User: What surface does this nanobody cover on its target, a universal stress protein from Rhodospirillales?

Target: MNDAQTANSDKEFVFLCVVDKSPELSRALRFSCQRAKRVGGRVALVHVIQPAEFQHWMAIGDLMEEEAREEAEALLAENSDRVVQATGKTPIVHLLHGDTSEELLKLIDEDKTICLLVLGAATGKDGPGPLVSYFVDKSAGRLHIPVTVVPGNMTDEEIDNIT

Starting nanobody: QVQLVESGGGLVQAGGSLRLSCAASGFTFRIVIMGWYRQAPGKEREFVAAIRVSGGRTYYADSVKGRFTISRDNAKNTVYLQMNSLKPEDTAVYYCAVLAEDYSLGGSFNLYWGQGTQVTVSS

Here is the predicted structure of the unmutated complex.
């Protein structure tokens, strides 16, 4: 039974999906849910509030940050419901504060059940987004799990066919 | 780099209205917050209004609440300030302010300023 217990604990597969208000989130979320369903794993949802966004606005920055926190909690709750509807399982939920890339790396290092980081990519002329740019360009060697980048223009059928 | 082009300033009588606009352009950046500051002669630059790109939440200095409305056009990276019921004390140079995440600088957040547009409210 040691091999079965070890295999069960070693086979816990958590797909980490970064949640924001972008239109490409839905593509990353569908990919994460489909992968989790197929392997009997879990989805984890993460949002990072970056205090640096608010520190430049003087007397109103604290109010902005508190309102951003409330919005983030609502966004995570909404997408948690979608994960339950898609997979039948409650997702793991993380609301973090700090530099987005550093907080994500810290979470991935601390939770070894996370096997894949899933990002949505914007498809416009402004590039795929800062997290995709960071993890493709600047974080070589710091990430010990694969990253999947899901184009924001993939259809449900296209995603389903590869998951 | 972010570039800001302001317009809409001018001379108006008290009780009148003006609409300021500020268009942001550039590449390798993500705009996070857009807003307006103003500076009257001999005074420090002061906050007027801001709008968060995500969610569209707006913020106003107490002195302008109910008279000024900030809005933006998502498709054009343009922010507007509708100024109604103008008073002589609203006379100032109005500066567009944009907070952007610059991917080419490692994702740093920087506050960018326009050159300013003069608003003069005569009594």
């Amino acid at each position: 039974m040691n091999d079965a217990q070890t295999a069960n604990s070693d086979k816990e597969f958590v797909f980490l999906c970064v949640v924001d208000k972008s239109p490409e989130l839905s593509r990353a979320l569908r990919f994460s849910c489909q992968r989790a369903k197929r392997v009997g794993g879990r989805v984890a949802l993460v949002h990072v509030i970056q205090p640096a966004e608010f520190q430049h606005w003087m007397a109103i920055g604290d109010l902005m940050e508190e309102e951003a926190r409330e919005e983030a909690e609502a966004l995570l709750a909404e997408n948690s419901d979608r994960v339950v509807q898609a997979t039948g399982k409650t997702p793991i939920v993380h609301l973090l504060h700090g530099d987005t890339s550093e907080e994500l790396l810290k979470l991935i290092d601390e939770d070894k059940t996370i096997c894949l980081l899933v990002l949505g990519a914007a498809t416009g002329k402004d590039g795929p987004g800062p997290l995709v740019s960071y993890f493709v360009d600047k974080s070589a060697g710091r990430l010990h799990i694969p990253v999947t980048v899901v184009p924001g223009n993939m259809t449900d059928e296209e995603i389903d066919n590869i998951t | 780099q972010v570039q800001l082009v302001e317009s809409g300033g001018g001379l108006v009588q008290a009780g009148g209205s003006l609409r300021l606009s500020c268009a942001a352009s550039g590449f390798t950046f993500r705009i996070v917050i857009m807003g307006w500051y103003r500076q009257a002669p001999g005074k420090e630059r002061e906050f007027v209004a801001a709008i968060r790109v995500s969610g569209g939440r707006t913020y106003y200095a107490d002195s302008v609440k109910g008279r000024f409305t900030i809005s933006r056009d998502n498709a054009k990276n343009t922010v507007y300030l509708q100024m109604n019921s103008l008073k002589p004390e609203d006379t100032a140079v109005y500066y567009c302010a944009v907070l952007a995440e610059d991917y080419s600088l490692g994702g740093s957040f920087n506050l960018y300023w326009g050159q300013g547009t003069q608003v003069t409210v005569s009594s």

Model: It covers a mostly helical stretch from the target's Q50 to E71, mixing hydrophobic side chains with glutamates, plus a patch around P130. Numbering runs sequentially along each chain rather than following an antibody scheme. All structures and outcomes here are model predictions, untested by experiment.

User: What does R30Y do? The nanobody's R30, in CDR1, only grazes the target's Q50, E53 and P130.

Model: The mutant ranks about level with the start, which remains the current lead. Tyrosine rests on target G129 and P130 and hydrogen-bonds to the G129 backbone, but packing lost on W57 and A68 may offset that.

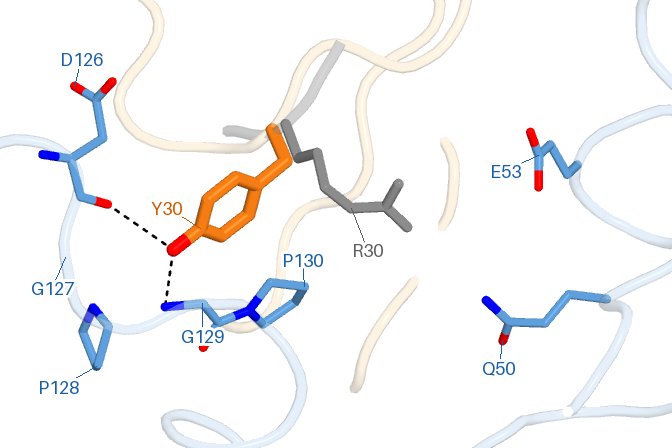
R30Y near target Q50, E53, G129 and P130, with the old side chain gray, the new one orange and target residues blue. Each close-up shows one of several predicted models, with close polar atoms joined by dashes; only those that persist from model to model count as bonds in the text.

User: And I33V/Y59D? I33 contacts target W57 and M64; Y59, in CDR2, lies against I60, L63, M64 and E67, hydrogen-bonding to E67.

Model: It ranks lower, and the model cannot place it confidently. Both substitutions shrink packing side chains, and aspartate would put negative charge near target E67, so either could be responsible.

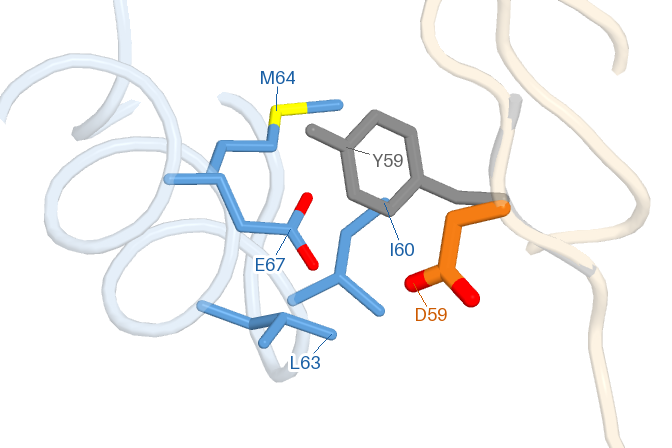
Y59D overlaid on the earlier design's pose, with target I60, L63, M64 and E67.

User: What about G55S/L105P? G55, in CDR2, brushes target K21, while L105, in CDR3, has no lasting contact.

Model: This pair ranks higher and becomes the current lead. Serine skims target E71, proline packs against K138, and the nanobody's E101 gains a hydrogen bond to target Q50. Both substitutions may stiffen their loops, though their contributions cannot be separated.

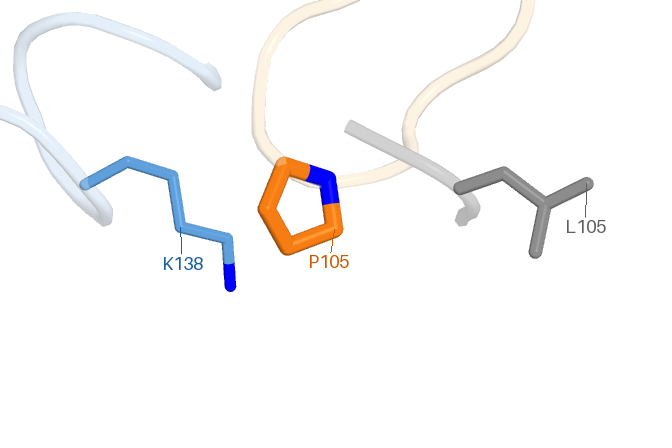
L105P beside target K138, with the old binder overlaid on the new pose.

User: In that design, CDR3's L99 sits against target E53 and H56. How does L99E fare?

Model: It is predicted to bind more tightly and takes over as the current lead. Glutamate packs against target H56 and W57 and hydrogen-bonds to W57. Tryptophan's ring NH is a donor that leucine cannot pair with, which probably explains the gain.

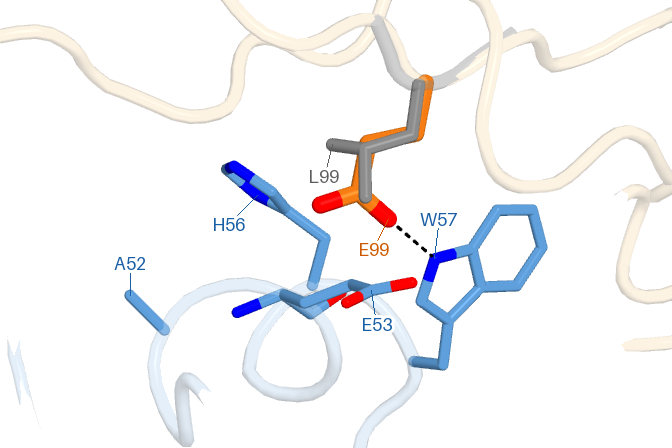
L99E among target A52, E53, H56 and W57.

User: And R30S/E99L? R30 just reaches target P130, and E99 makes that bond to W57.

Model: The mutant ranks far lower. Serine makes no stable contact, while leucine touches target E53, H56 and W57 without the hydrogen bond. That loss is the likelier cause, though R30S may contribute.

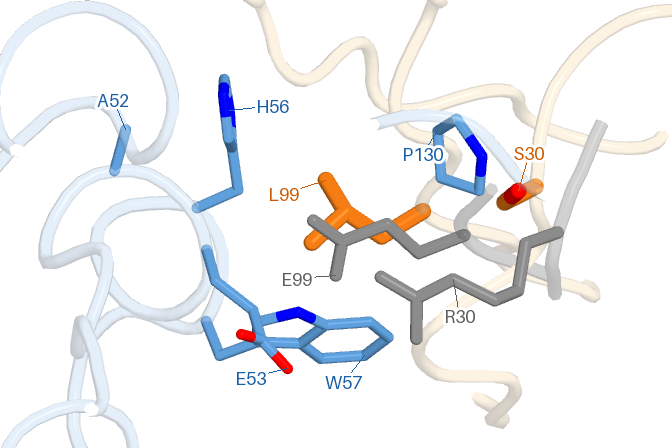
R30S/E99L with target A52, E53, H56, W57 and P130.

User: What of E99T/F109I? E99 again holds target W57; F109, in CDR3, covers Q50, A52 and E53 and has a backbone hydrogen bond to H56.

Model: It ranks higher, so both substitutions enter the current lead. Threonine keeps the bond to target W57 and packs against E53; isoleucine covers the same trio as phenylalanine, without the backbone bond. The nanobody's R30 gains a salt bridge to E53, while its I33 and A97 gain packing on target F54 and W57, respectively. Smaller side chains and less negative charge near E53 may allow a closer fit.

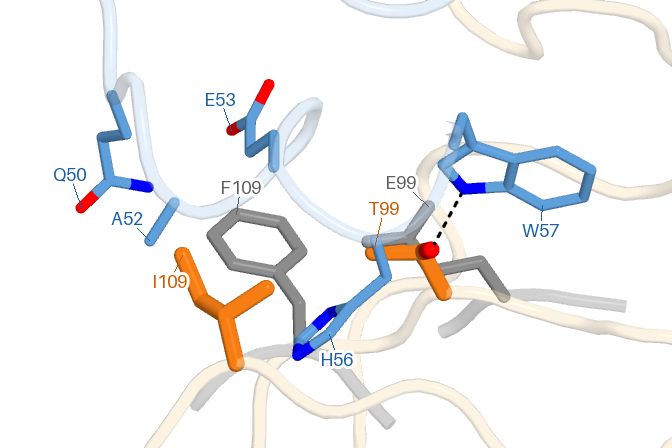
E99T/F109I with target Q50, A52, E53, H56 and W57.

User: With R30 now paired to target E53, what does R30I do?

Model: The ranking is essentially unchanged, and the current lead stays. Isoleucine trades the salt bridge for contact with target P130, suggesting the bridge is replaceable.

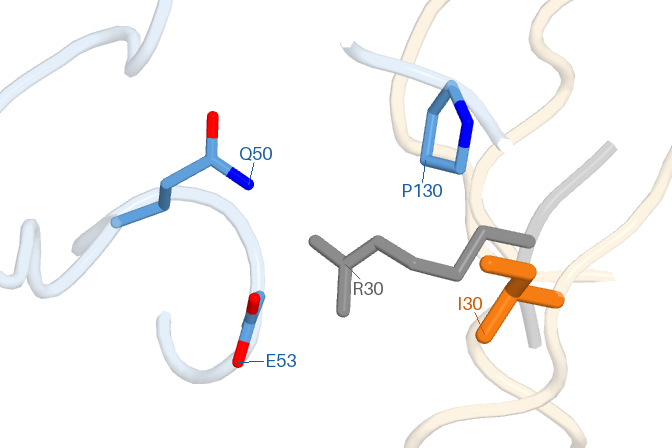
R30I near target Q50, E53 and P130.

User: How about T99K/Y103F? T99 touches target E53 and bonds to W57; Y103, in CDR3, lies on G129 and P130.

Model: Weaker binding is predicted. Lysine bonds to the target backbone at A52 and Q55 and still touches W57, but no longer hydrogen-bonds to it. Phenylalanine keeps only P130. Either loss could matter.

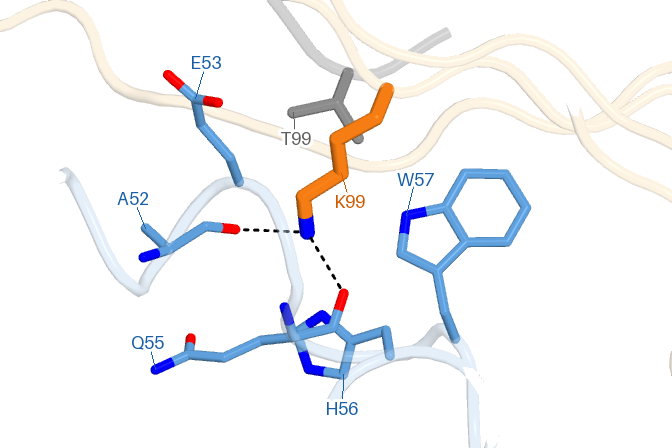
T99K with target A52, E53, Q55, H56 and W57.

User: And T99R alone, replacing the same threonine beside target E53 and W57?

Model: It ranks far lower. Arginine bonds to the target's A52 backbone instead of W57, and the nanobody's A97 and L111 lose their packing on that tryptophan. The long side chain seems to disrupt the fit, even with an acidic neighbor.

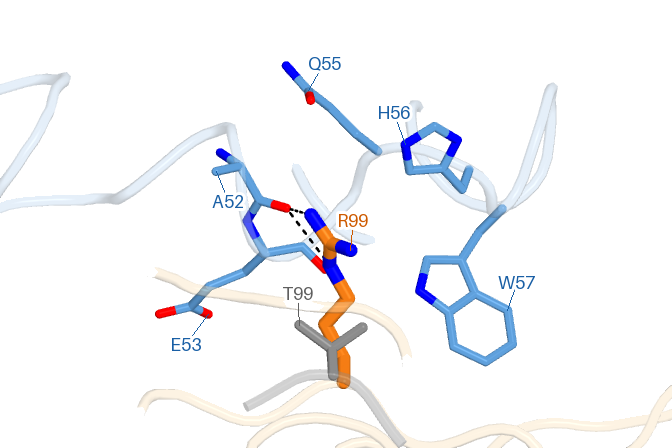
T99R with target A52, E53, Q55, H56 and W57.

User: CDR1's I33 contacts target F54, W57 and M64. What happens with I33L?

Model: The mutant is predicted to bind more weakly. Leucine reaches the same residues, although the nanobody's R52 loses contact with target M64. Isoleucine's branching may fit better, but the contacts explain little.

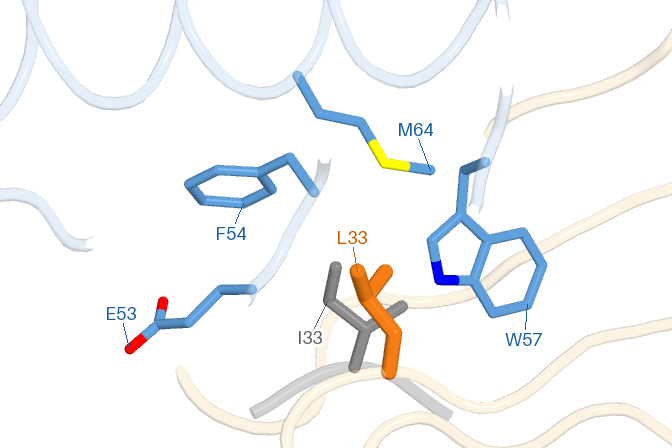
I33L with target E53, F54, W57 and M64.

User: What about S55D/P105G? S55 lightly touches target K21 and E71, and P105 now only grazes K138.

Model: This one ranks far lower. Aspartate brings negative charge near target E71, glycine still just skims K138, and the nanobody's R52 loses packing on target M64 and A68. Repulsion, a floppier CDR3 or both could be responsible.

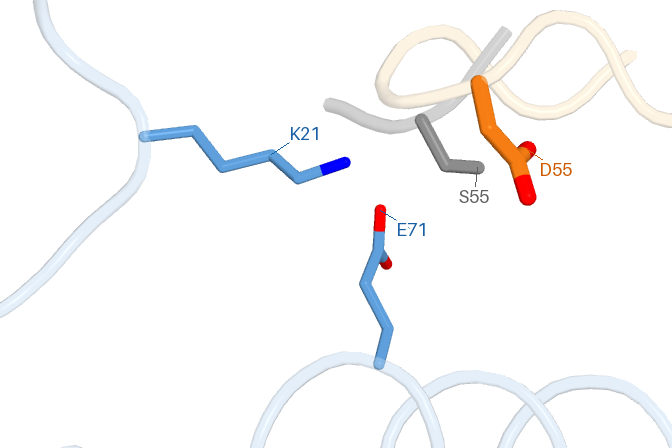
S55D near target K21 and E71.

User: And S55R/L111Y? S55 has those same faint contacts, while CDR3's L111 packs against target H56 and W57.

Model: It ranks below the current lead. Arginine touches target E71 but approaches the positive K21, and the nanobody's R57 loses its salt bridge to E71. Tyrosine keeps leucine's contacts and bonds to the H56 backbone, yet the nanobody's I109 leaves target Q50. Repulsion or added bulk may be the cost.

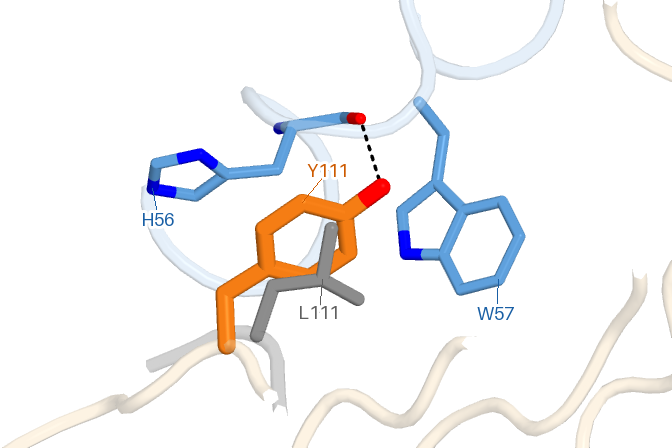
L111Y against target H56 and W57.

User: How does I109Y fare, given that I109 covers target Q50, A52 and E53?

Model: It is predicted to bind more weakly. Tyrosine keeps those contacts and hydrogen-bonds to Q50, but the nanobody's R30 and T99 lose their hold on target E53. The ring may crowd its neighbors.

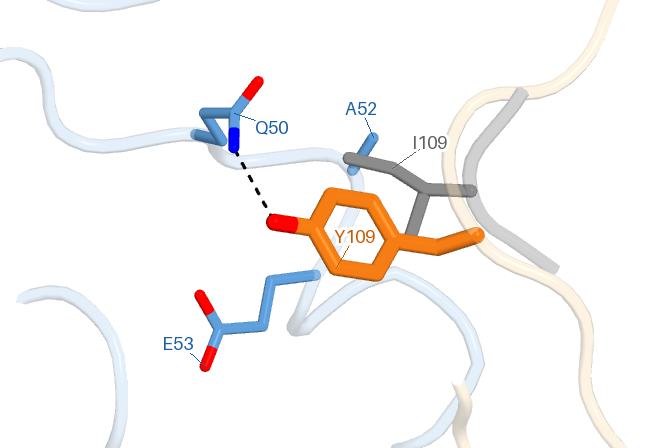
I109Y against target Q50, A52 and E53.

User: What about R30Y/T99R, where R30 pairs with target E53 and T99 bonds to W57?

Model: The combination ranks far lower. Tyrosine rests on target P130, while arginine bonds to the Q55 backbone instead of W57. Since T99R alone also falls far, it probably accounts for the drop.

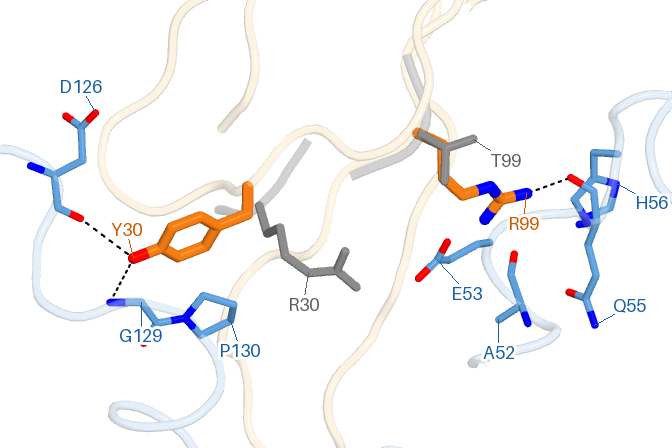
R30Y/T99R with target A52, E53, Q55, H56, G129 and P130.

User: And T99L, for the threonine that touches target E53 and bonds to W57?

Model: Much weaker binding is predicted. Leucine packs against target E53 and H56 without the hydrogen bond, and the nanobody's I33 and A97 lose contact with target F54 and W57, respectively. This single substitution supports the value of a polar partner for W57.

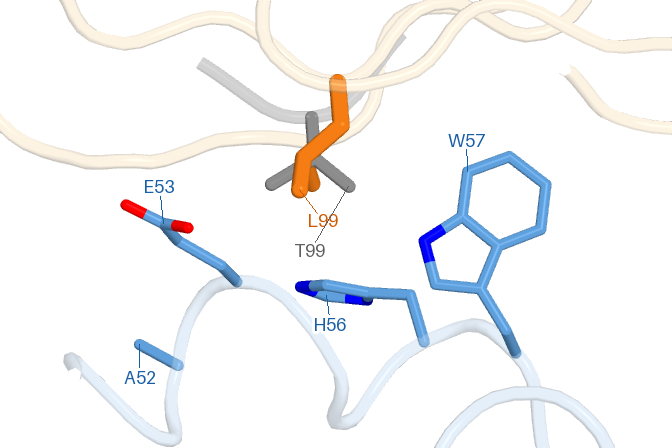
T99L with target A52, E53, H56 and W57.

User: What does I33L/L111Y do? I33 meets target F54, W57 and M64; L111 meets H56 and W57.

Model: It ranks lower. Leucine retains isoleucine's contacts, while tyrosine bonds to the target's A52 backbone and keeps H56 but leaves W57. I33L already ranks lower alone, so tyrosine's share is unclear.

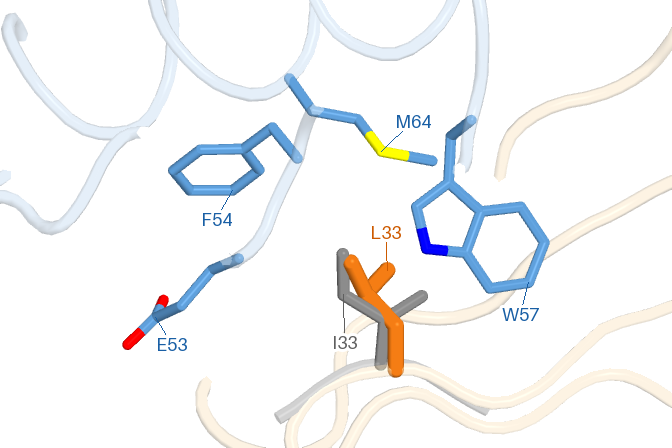
I33L with target E53, F54, W57 and M64.

User: Which design is best overall?

Model: The current lead, which carries G55S/L99T/L105P/F109I relative to the start. It ranks far higher than the starting nanobody, and its interface is predicted with confidence.

Final nanobody: QVQLVESGGGLVQAGGSLRLSCAASGFTFRIVIMGWYRQAPGKEREFVAAIRVSSGRTYYADSVKGRFTISRDNAKNTVYLQMNSLKPEDTAVYYCAVTAEDYSPGGSINLYWGQGTQVTVSS

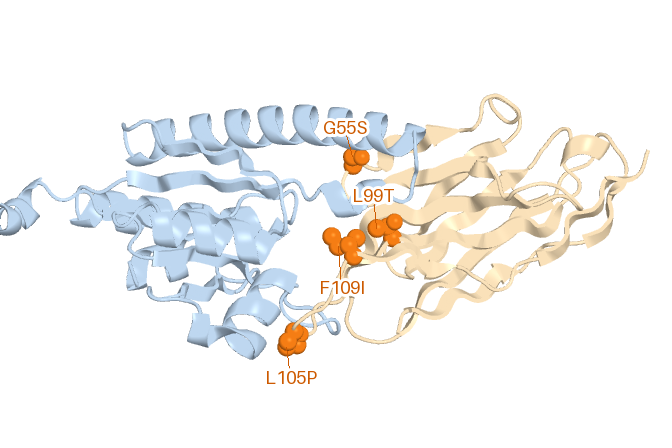
The final complex, with the target pale blue, the binder pale orange and side chains that differ from the start as orange spheres.

User: So what does this target want from a binder?

Model: The predictions favor enclosing target W57 with the nanobody's I33, Y37, F47, A50, A97 and L111, and giving it a hydrogen-bond partner at nanobody position 99. Threonine or glutamate serves there; designs with leucine, lysine or arginine rank lower.

Along the neighboring helix, the nanobody's Y59 covers target I60, L63 and M64, while its R52 and R57 pair with the acidic E71 and E67, though these arginines are never varied. The nanobody's Y103 covers target P130.

Elsewhere on the nanobody, the predictions favor isoleucine over leucine at 33 and over tyrosine at 109, while position 30 tolerates several side chains. Less certainly, since they come from paired substitutions, they favor serine at 55, proline at 105 and leucine at 111, and disfavor charge at 55 or aspartate at 59. Extra hydrogen bonds appear not to pay when they disturb the fit around target E53 and W57.